Mutational analysis of an antibody Fv against a fructosamine kinase family protein

The target was a fructosamine kinase family protein from Burkholderiales, possibly a single domain of it: MEHTADEHVKYKGYTIFPMPSLSAGELWFGGYEITKDGTPVCVRKNIFPGFFYSEAAWVDSIEHAKIEIDNLAM

The starting Fv, with heavy (H:) and light (L:) chains each numbered sequentially, was: VH: EVQLVQSGAEVKKPGSSVKVSCKASGGTFSNYDISWVRQAPGQGLEWMGGIIIKSGITNYAQKFQGRVTITADESTSTAYMELSSLRSEDTAVYYCARRPITTPDREVSWGQGTLVTVSS VL: NFMLTQPHSVSESPGKTVTISCTRSSGDNGTLLAYWYQQRPGSAPTTVIYRNSNRASGVPDRFSGSIDSSSNSASLTISGLKTEDEADYYCQSIDVRSDNWVFGGGTKLTVL

All structures and binding outcomes described here were predicted, and none was measured.

The first variant, H:T58S in CDR-H2, was computed to be neutral relative to the starting Fv, which remained the template. Threonine and serine both only grazed target Phe52, so the methyl group appeared to contribute little.

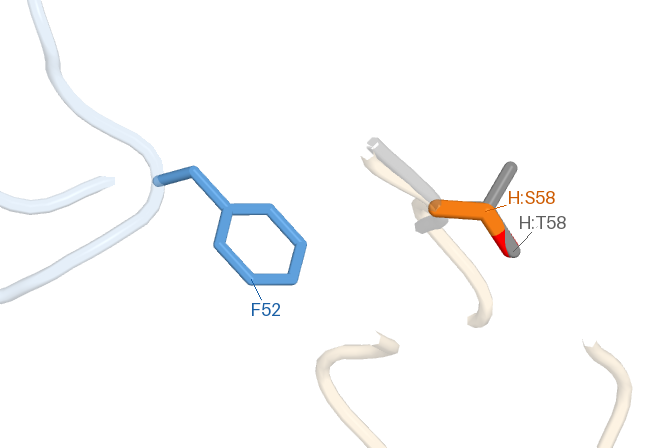
H:T58S is shown beside target Phe52, with the old side chain gray, the new one orange and the target blue. Throughout, dashed lines are the polar contacts of just the one model drawn; the text counts only contacts that most of the models share.

H:I101L + L:D99F, in CDR-H3 and CDR-L3, came out behind in the prediction. L:Asp99 had rested against target Phe51 and Phe52 and hydrogen-bonded to the backbone of Phe52 and Tyr53, whereas phenylalanine only packed against Tyr53. The Fv shifted, and although H:Leu101 gained a backbone hydrogen bond with target Trp28, H:Ser35 lost its bond to Tyr53. Removing aspartate's hydrogen-bond acceptors was a plausible cause, but neither mutation was tested alone.

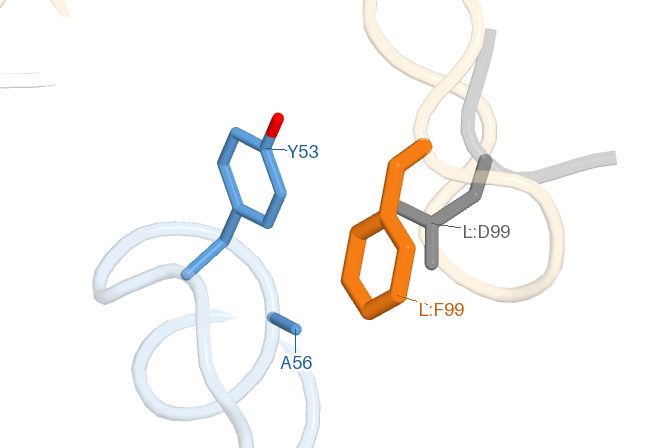
L:D99F is shown with target Tyr53 and Ala56, the old binder superimposed on the new pose.

H:I101V left the prediction essentially unchanged. Isoleucine had brushed target Leu22 and Trp28, while valine settled against Trp28, suggesting that either branched hydrophobic residue suited this patch.

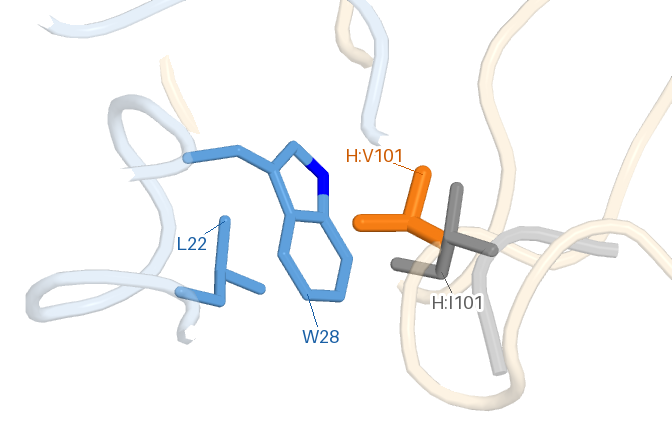
H:I101V is shown with target Leu22 and Trp28.

H:P100N, in CDR-H3, was computed to be favorable and entered the template. Neither residue made a persistent contact with the target, so contacts did not explain the gain. Proline restricts the backbone, and replacing it may have let the loop sit more comfortably.

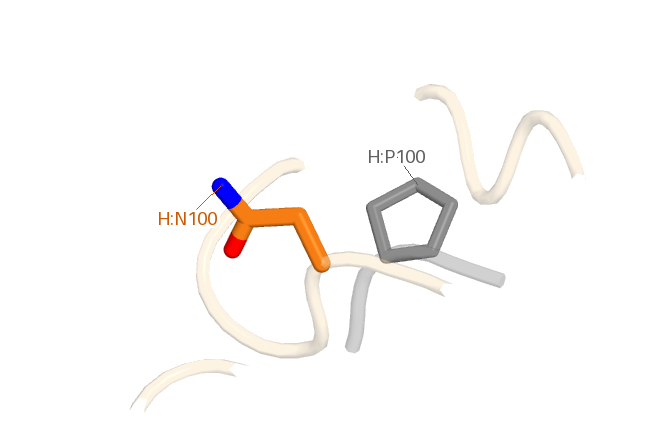
H:P100N is shown with no target residue near enough to draw.

H:K54S, in CDR-H2, came out level with the new template. Both residues only skimmed target Gly25, and lysine's length and charge appeared dispensable.

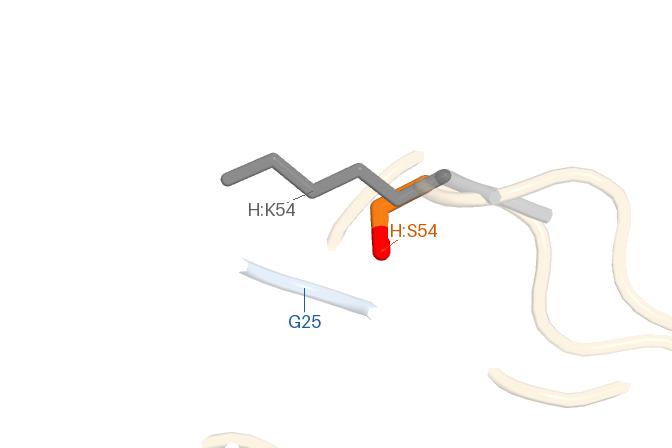
H:K54S is shown with target Gly25.

The predicted effect of L:T31I, in CDR-L1, was negligible. Threonine had lain against target Trp58 and hydrogen-bonded to Glu63. Isoleucine kept the Trp58 contact and exchanged the polar bonds for packing against Ile62 on the same helix, apparently an even trade.

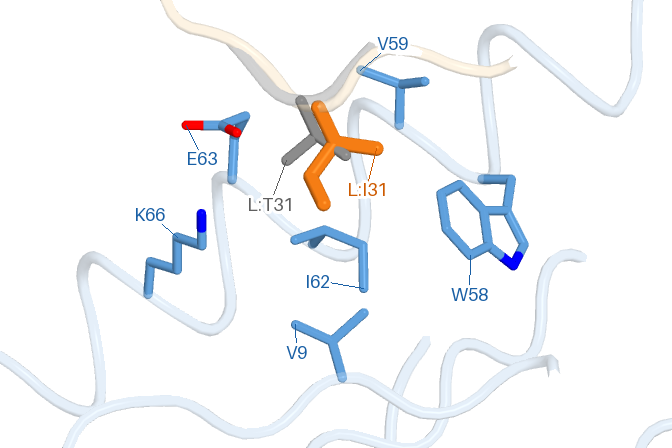
L:T31I is shown with target Val9, Trp58, Val59, Ile62, Glu63 and Lys66.

L:N54L, in CDR-L2, made no appreciable difference to the prediction. Asparagine had no stable target contact in this template, and leucine scarcely reached target Asp6, an acidic residue with little to offer a hydrophobic side chain.

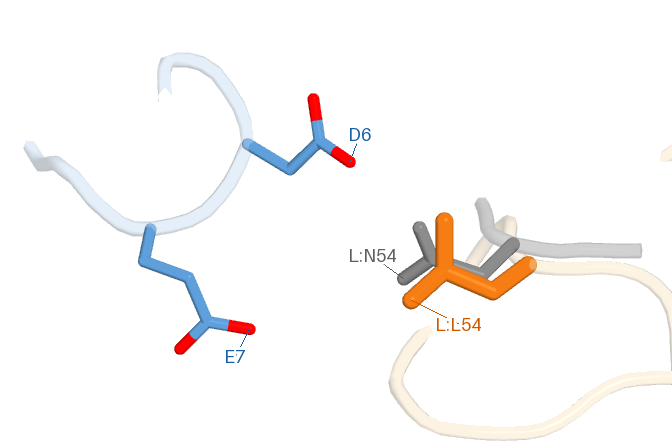
L:N54L is shown with target Asp6 and Glu7.

H:P104T, in CDR-H3, was computed to be neutral. Proline had made no lasting contact, and threonine only brushed target Glu7. Removing a proline from this loop was therefore not helpful in every case.

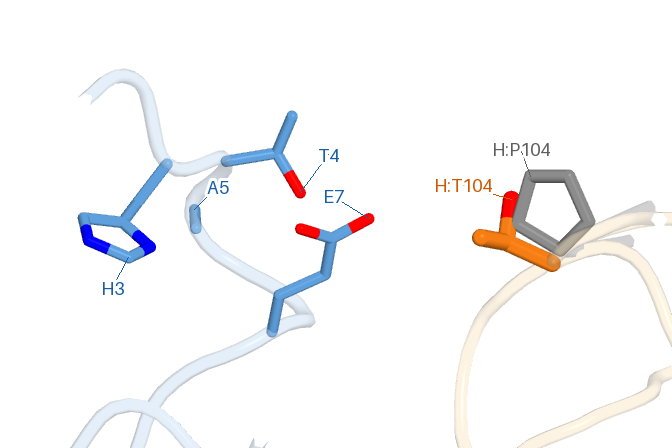
H:P104T is shown with target His3, Thr4, Ala5 and Glu7.

The variant H:G50T + L:N54K, in CDR-H2 and CDR-L2, was expected to be a much weaker binder. Lysine formed a salt bridge with target Asp6 and lay against Glu7, but threonine lost glycine's light contact with target Phe52 and Tyr53. As the Fv moved, H:Ser35 and H:Trp47 lost their contacts with Tyr53, and H:Asn59 left Phe52. A side chain at H:50 may have crowded this aromatic pair, although the two mutations were not separated.

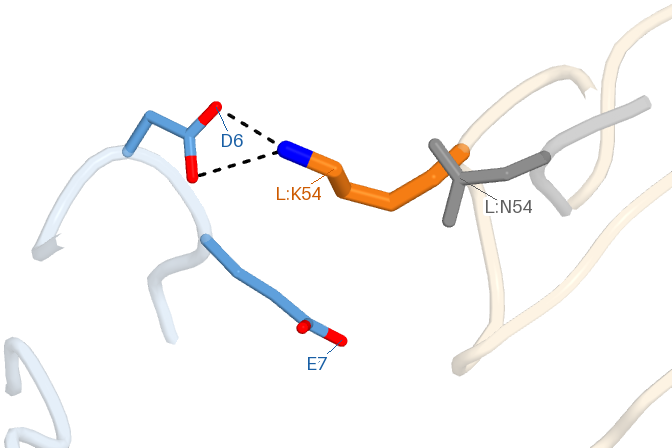
L:N54K is shown with target Asp6 and Glu7.

H:G50R + H:T58H, both in CDR-H2, came out far behind in the prediction. Arginine packed against and hydrogen-bonded to target Tyr53, while histidine lost the marginal contact with Phe52. The pose again moved at the expense of the H:Ser35, H:Trp47 and H:Asn59 contacts, suggesting that a new bond to Tyr53 could not replace the original fit around it.

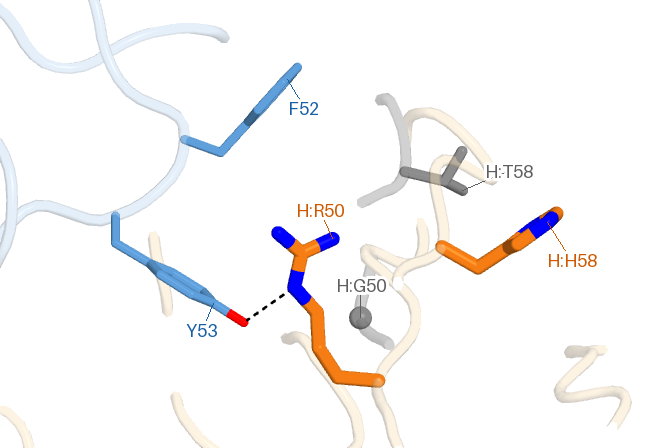
H:G50R + H:T58H is shown with target Phe52 and Tyr53.

For H:I57T + H:R99S, in CDR-H2 and CDR-H3, the prediction hardly moved. Threonine kept isoleucine's contact with target Phe52 but not those with Glu26 and Leu27. Serine gave up arginine's salt bridge to target Glu55 and its packing against Tyr53. Gains elsewhere may have compensated, including a hydrogen bond from H:Trp47 to Tyr53 and packing of H:Ile101 against target Trp28. The template still carried only H:P100N.

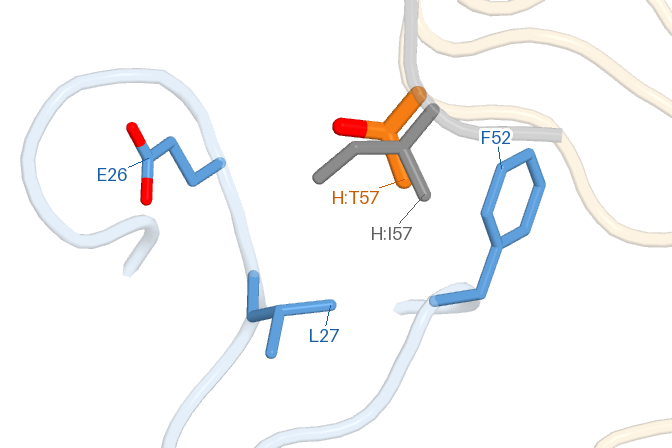
H:I57T is shown with target Glu26, Leu27 and Phe52.

The predicted effect of L:I94T, in CDR-L3, was positive, and this variant became the template. Isoleucine had contacted target Tyr53 and Glu55, whereas threonine lay against Tyr53 and Ala56. Tyr53 gained a hydrogen bond with H:Trp47 while losing one with L:Trp101 and its packing with H:Arg99. The smaller, more polar side chain may have fitted better where the target loop meets the helix.

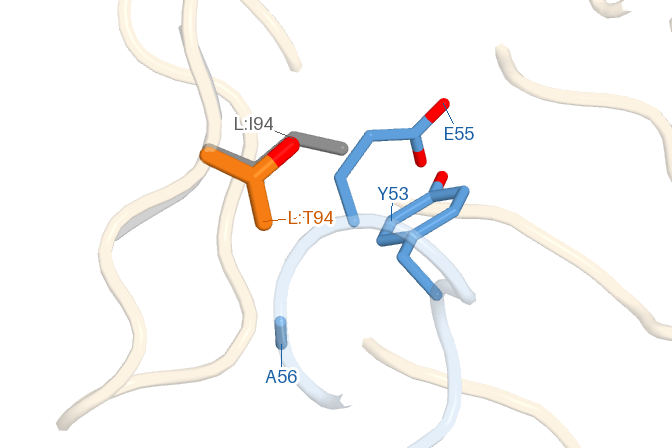
L:I94T is shown with target Tyr53, Glu55 and Ala56.

H:I51W, in CDR-H2, was computed to be strongly unfavorable. Isoleucine had only grazed target Phe52, and the variant could not be placed reliably on the target. This position usually faces the antibody core, so the large indole may have distorted the loop.

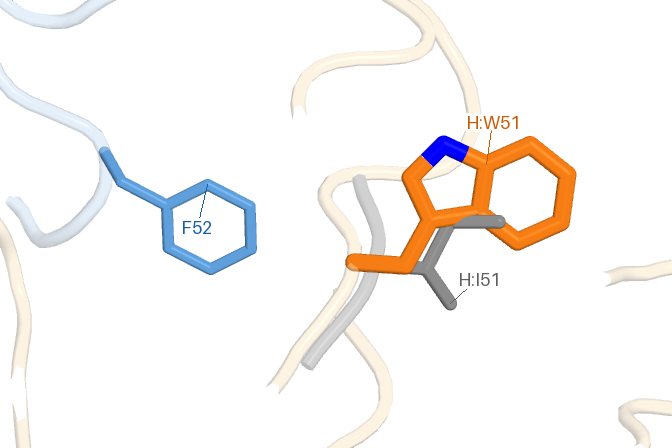
H:I51W is shown with target Phe52, the variant superimposed on the template's pose.

H:I51L + L:T94Y had a large negative predicted effect. No dependable binding geometry emerged, leaving the new contacts unknown. Tyrosine may have been too large for threonine's place beside target Tyr53 and Ala56, but altered branching at H:51 could also have contributed.

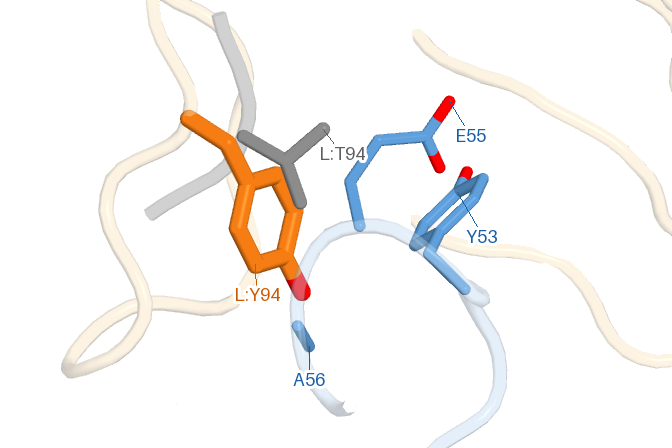
L:T94Y is shown with target Tyr53, Glu55 and Ala56.

With H:G50V, the Fv was expected to be a far weaker binder. Glycine had sat just within reach of target Phe52 and Tyr53, and valine yielded no trustworthy complex. This single mutation supported the inference from the threonine and arginine variants that there was little room for a side chain here.

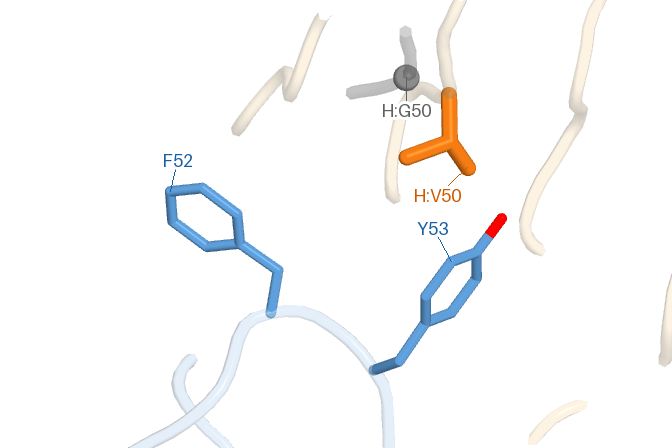
H:G50V is shown with target Phe52 and Tyr53.

H:P104N came out even with the template in the prediction. Proline now lay against target Glu2, whereas asparagine only skimmed Glu7. H:Ile101 gained packing against target Trp28 and L:Asn54 lost a hydrogen bond to Glu7, changes that may have offset one another.

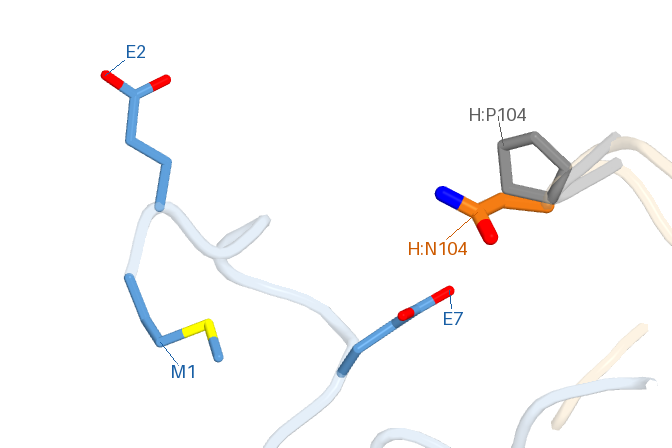
H:P104N is shown with target Met1, Glu2 and Glu7.

H:S55H + L:N54L, in CDR-H2 and CDR-L2, was computed to be highly unfavorable. Serine had rested against target Glu26, but histidine met Phe52 instead, and leucine could not keep asparagine's hydrogen bond to target Glu7. In the displaced pose, target Tyr53 left H:Ser35 and H:Trp47 for H:Asp33 and H:Ile52. The earlier tolerance of L:N54L cast suspicion on the bulkier histidine, although L:Asn54 had had no bond to lose in that template.

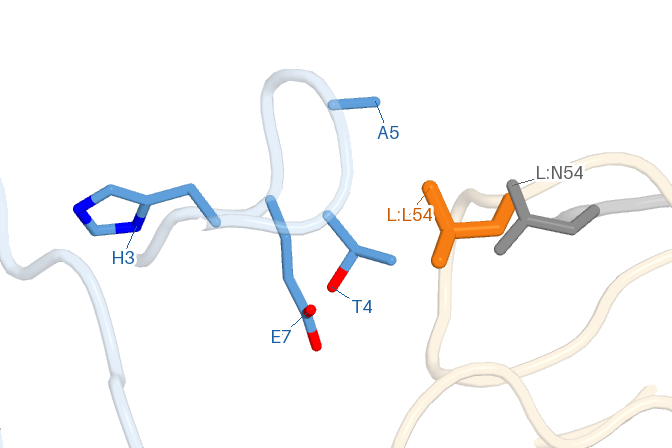
L:N54L is shown with target His3, Thr4, Ala5 and Glu7.

H:K54S + L:N29T, in CDR-H2 and CDR-L1, came out ahead in the prediction and was retained. H:Lys54 had no persistent contact in this template, whereas serine hydrogen-bonded to the backbone of target Gly25. L:Asn29 had only brushed target Glu63 and Lys66, while threonine made a backbone hydrogen bond with Lys66. These bonds may have secured two edges of the interface. H:K54S had been neutral on an earlier template and L:N29T was never tested alone, so the gain could not be assigned to either.

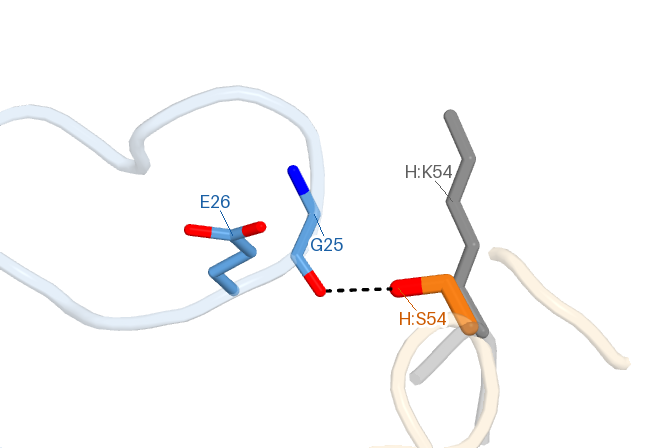
H:K54S is shown with target Gly25 and Glu26.

The best design, H:K54S + H:P100N + L:N29T + L:I94T, had a confidently modelled interface and was expected to be a much stronger binder than the starting Fv: VH: EVQLVQSGAEVKKPGSSVKVSCKASGGTFSNYDISWVRQAPGQGLEWMGGIIISSGITNYAQKFQGRVTITADESTSTAYMELSSLRSEDTAVYYCARRNITTPDREVSWGQGTLVTVSS VL: NFMLTQPHSVSESPGKTVTISCTRSSGDTGTLLAYWYQQRPGSAPTTVIYRNSNRASGVPDRFSGSIDSSSNSASLTISGLKTEDEADYYCQSTDVRSDNWVFGGGTKLTVL

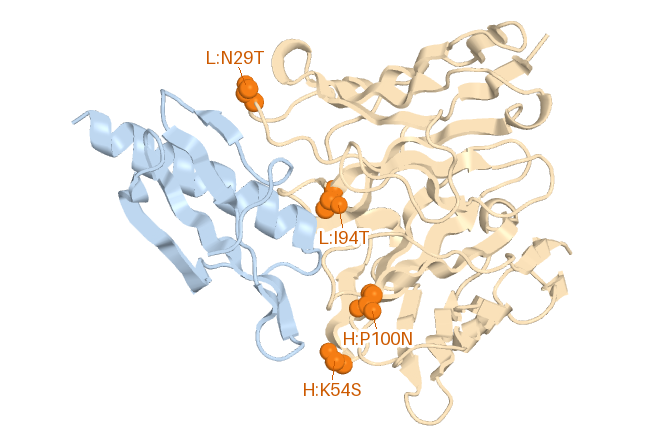
The final complex is shown with the target pale blue, the binder pale orange and the mutated side chains as orange spheres.

Overall, the predictions favored a close fit around target Phe52 and Tyr53. Aliphatic H:Ile52 and H:Ile57, with H:Asn59, covered Phe52, while Tyr53 met aromatic H:Trp47 and L:Trp101 and the hydroxyl of H:Ser35. L:Asp99 bonded to the backbone of both target residues, and hydrophobic L:Val96 lay against Phe51 and the adjoining helix. Nearby, H:Arg99, L:Arg51 and L:Arg97 paired with target Glu55, Glu7 and Glu63, respectively, although the first bridge was lost without net cost in one double mutant. Most of these positions were never varied, so their roles were inferred from contacts.

The preferred residues were glycine at H:50, isoleucine at H:51, compact threonine at L:94 and asparagine over proline at H:100, with small hydroxyl-bearing residues at H:54, H:55 and L:29. Single mutations at H:58, H:101, H:104, L:31 and L:54 changed little. The predictions argued against a side chain at H:50, added bulk at H:51 and, less certainly, aromatic residues at H:55, L:94 or L:99. Every variant whose pose shifted target Tyr53 away from H:Ser35 fell behind, whatever contacts it gained elsewhere.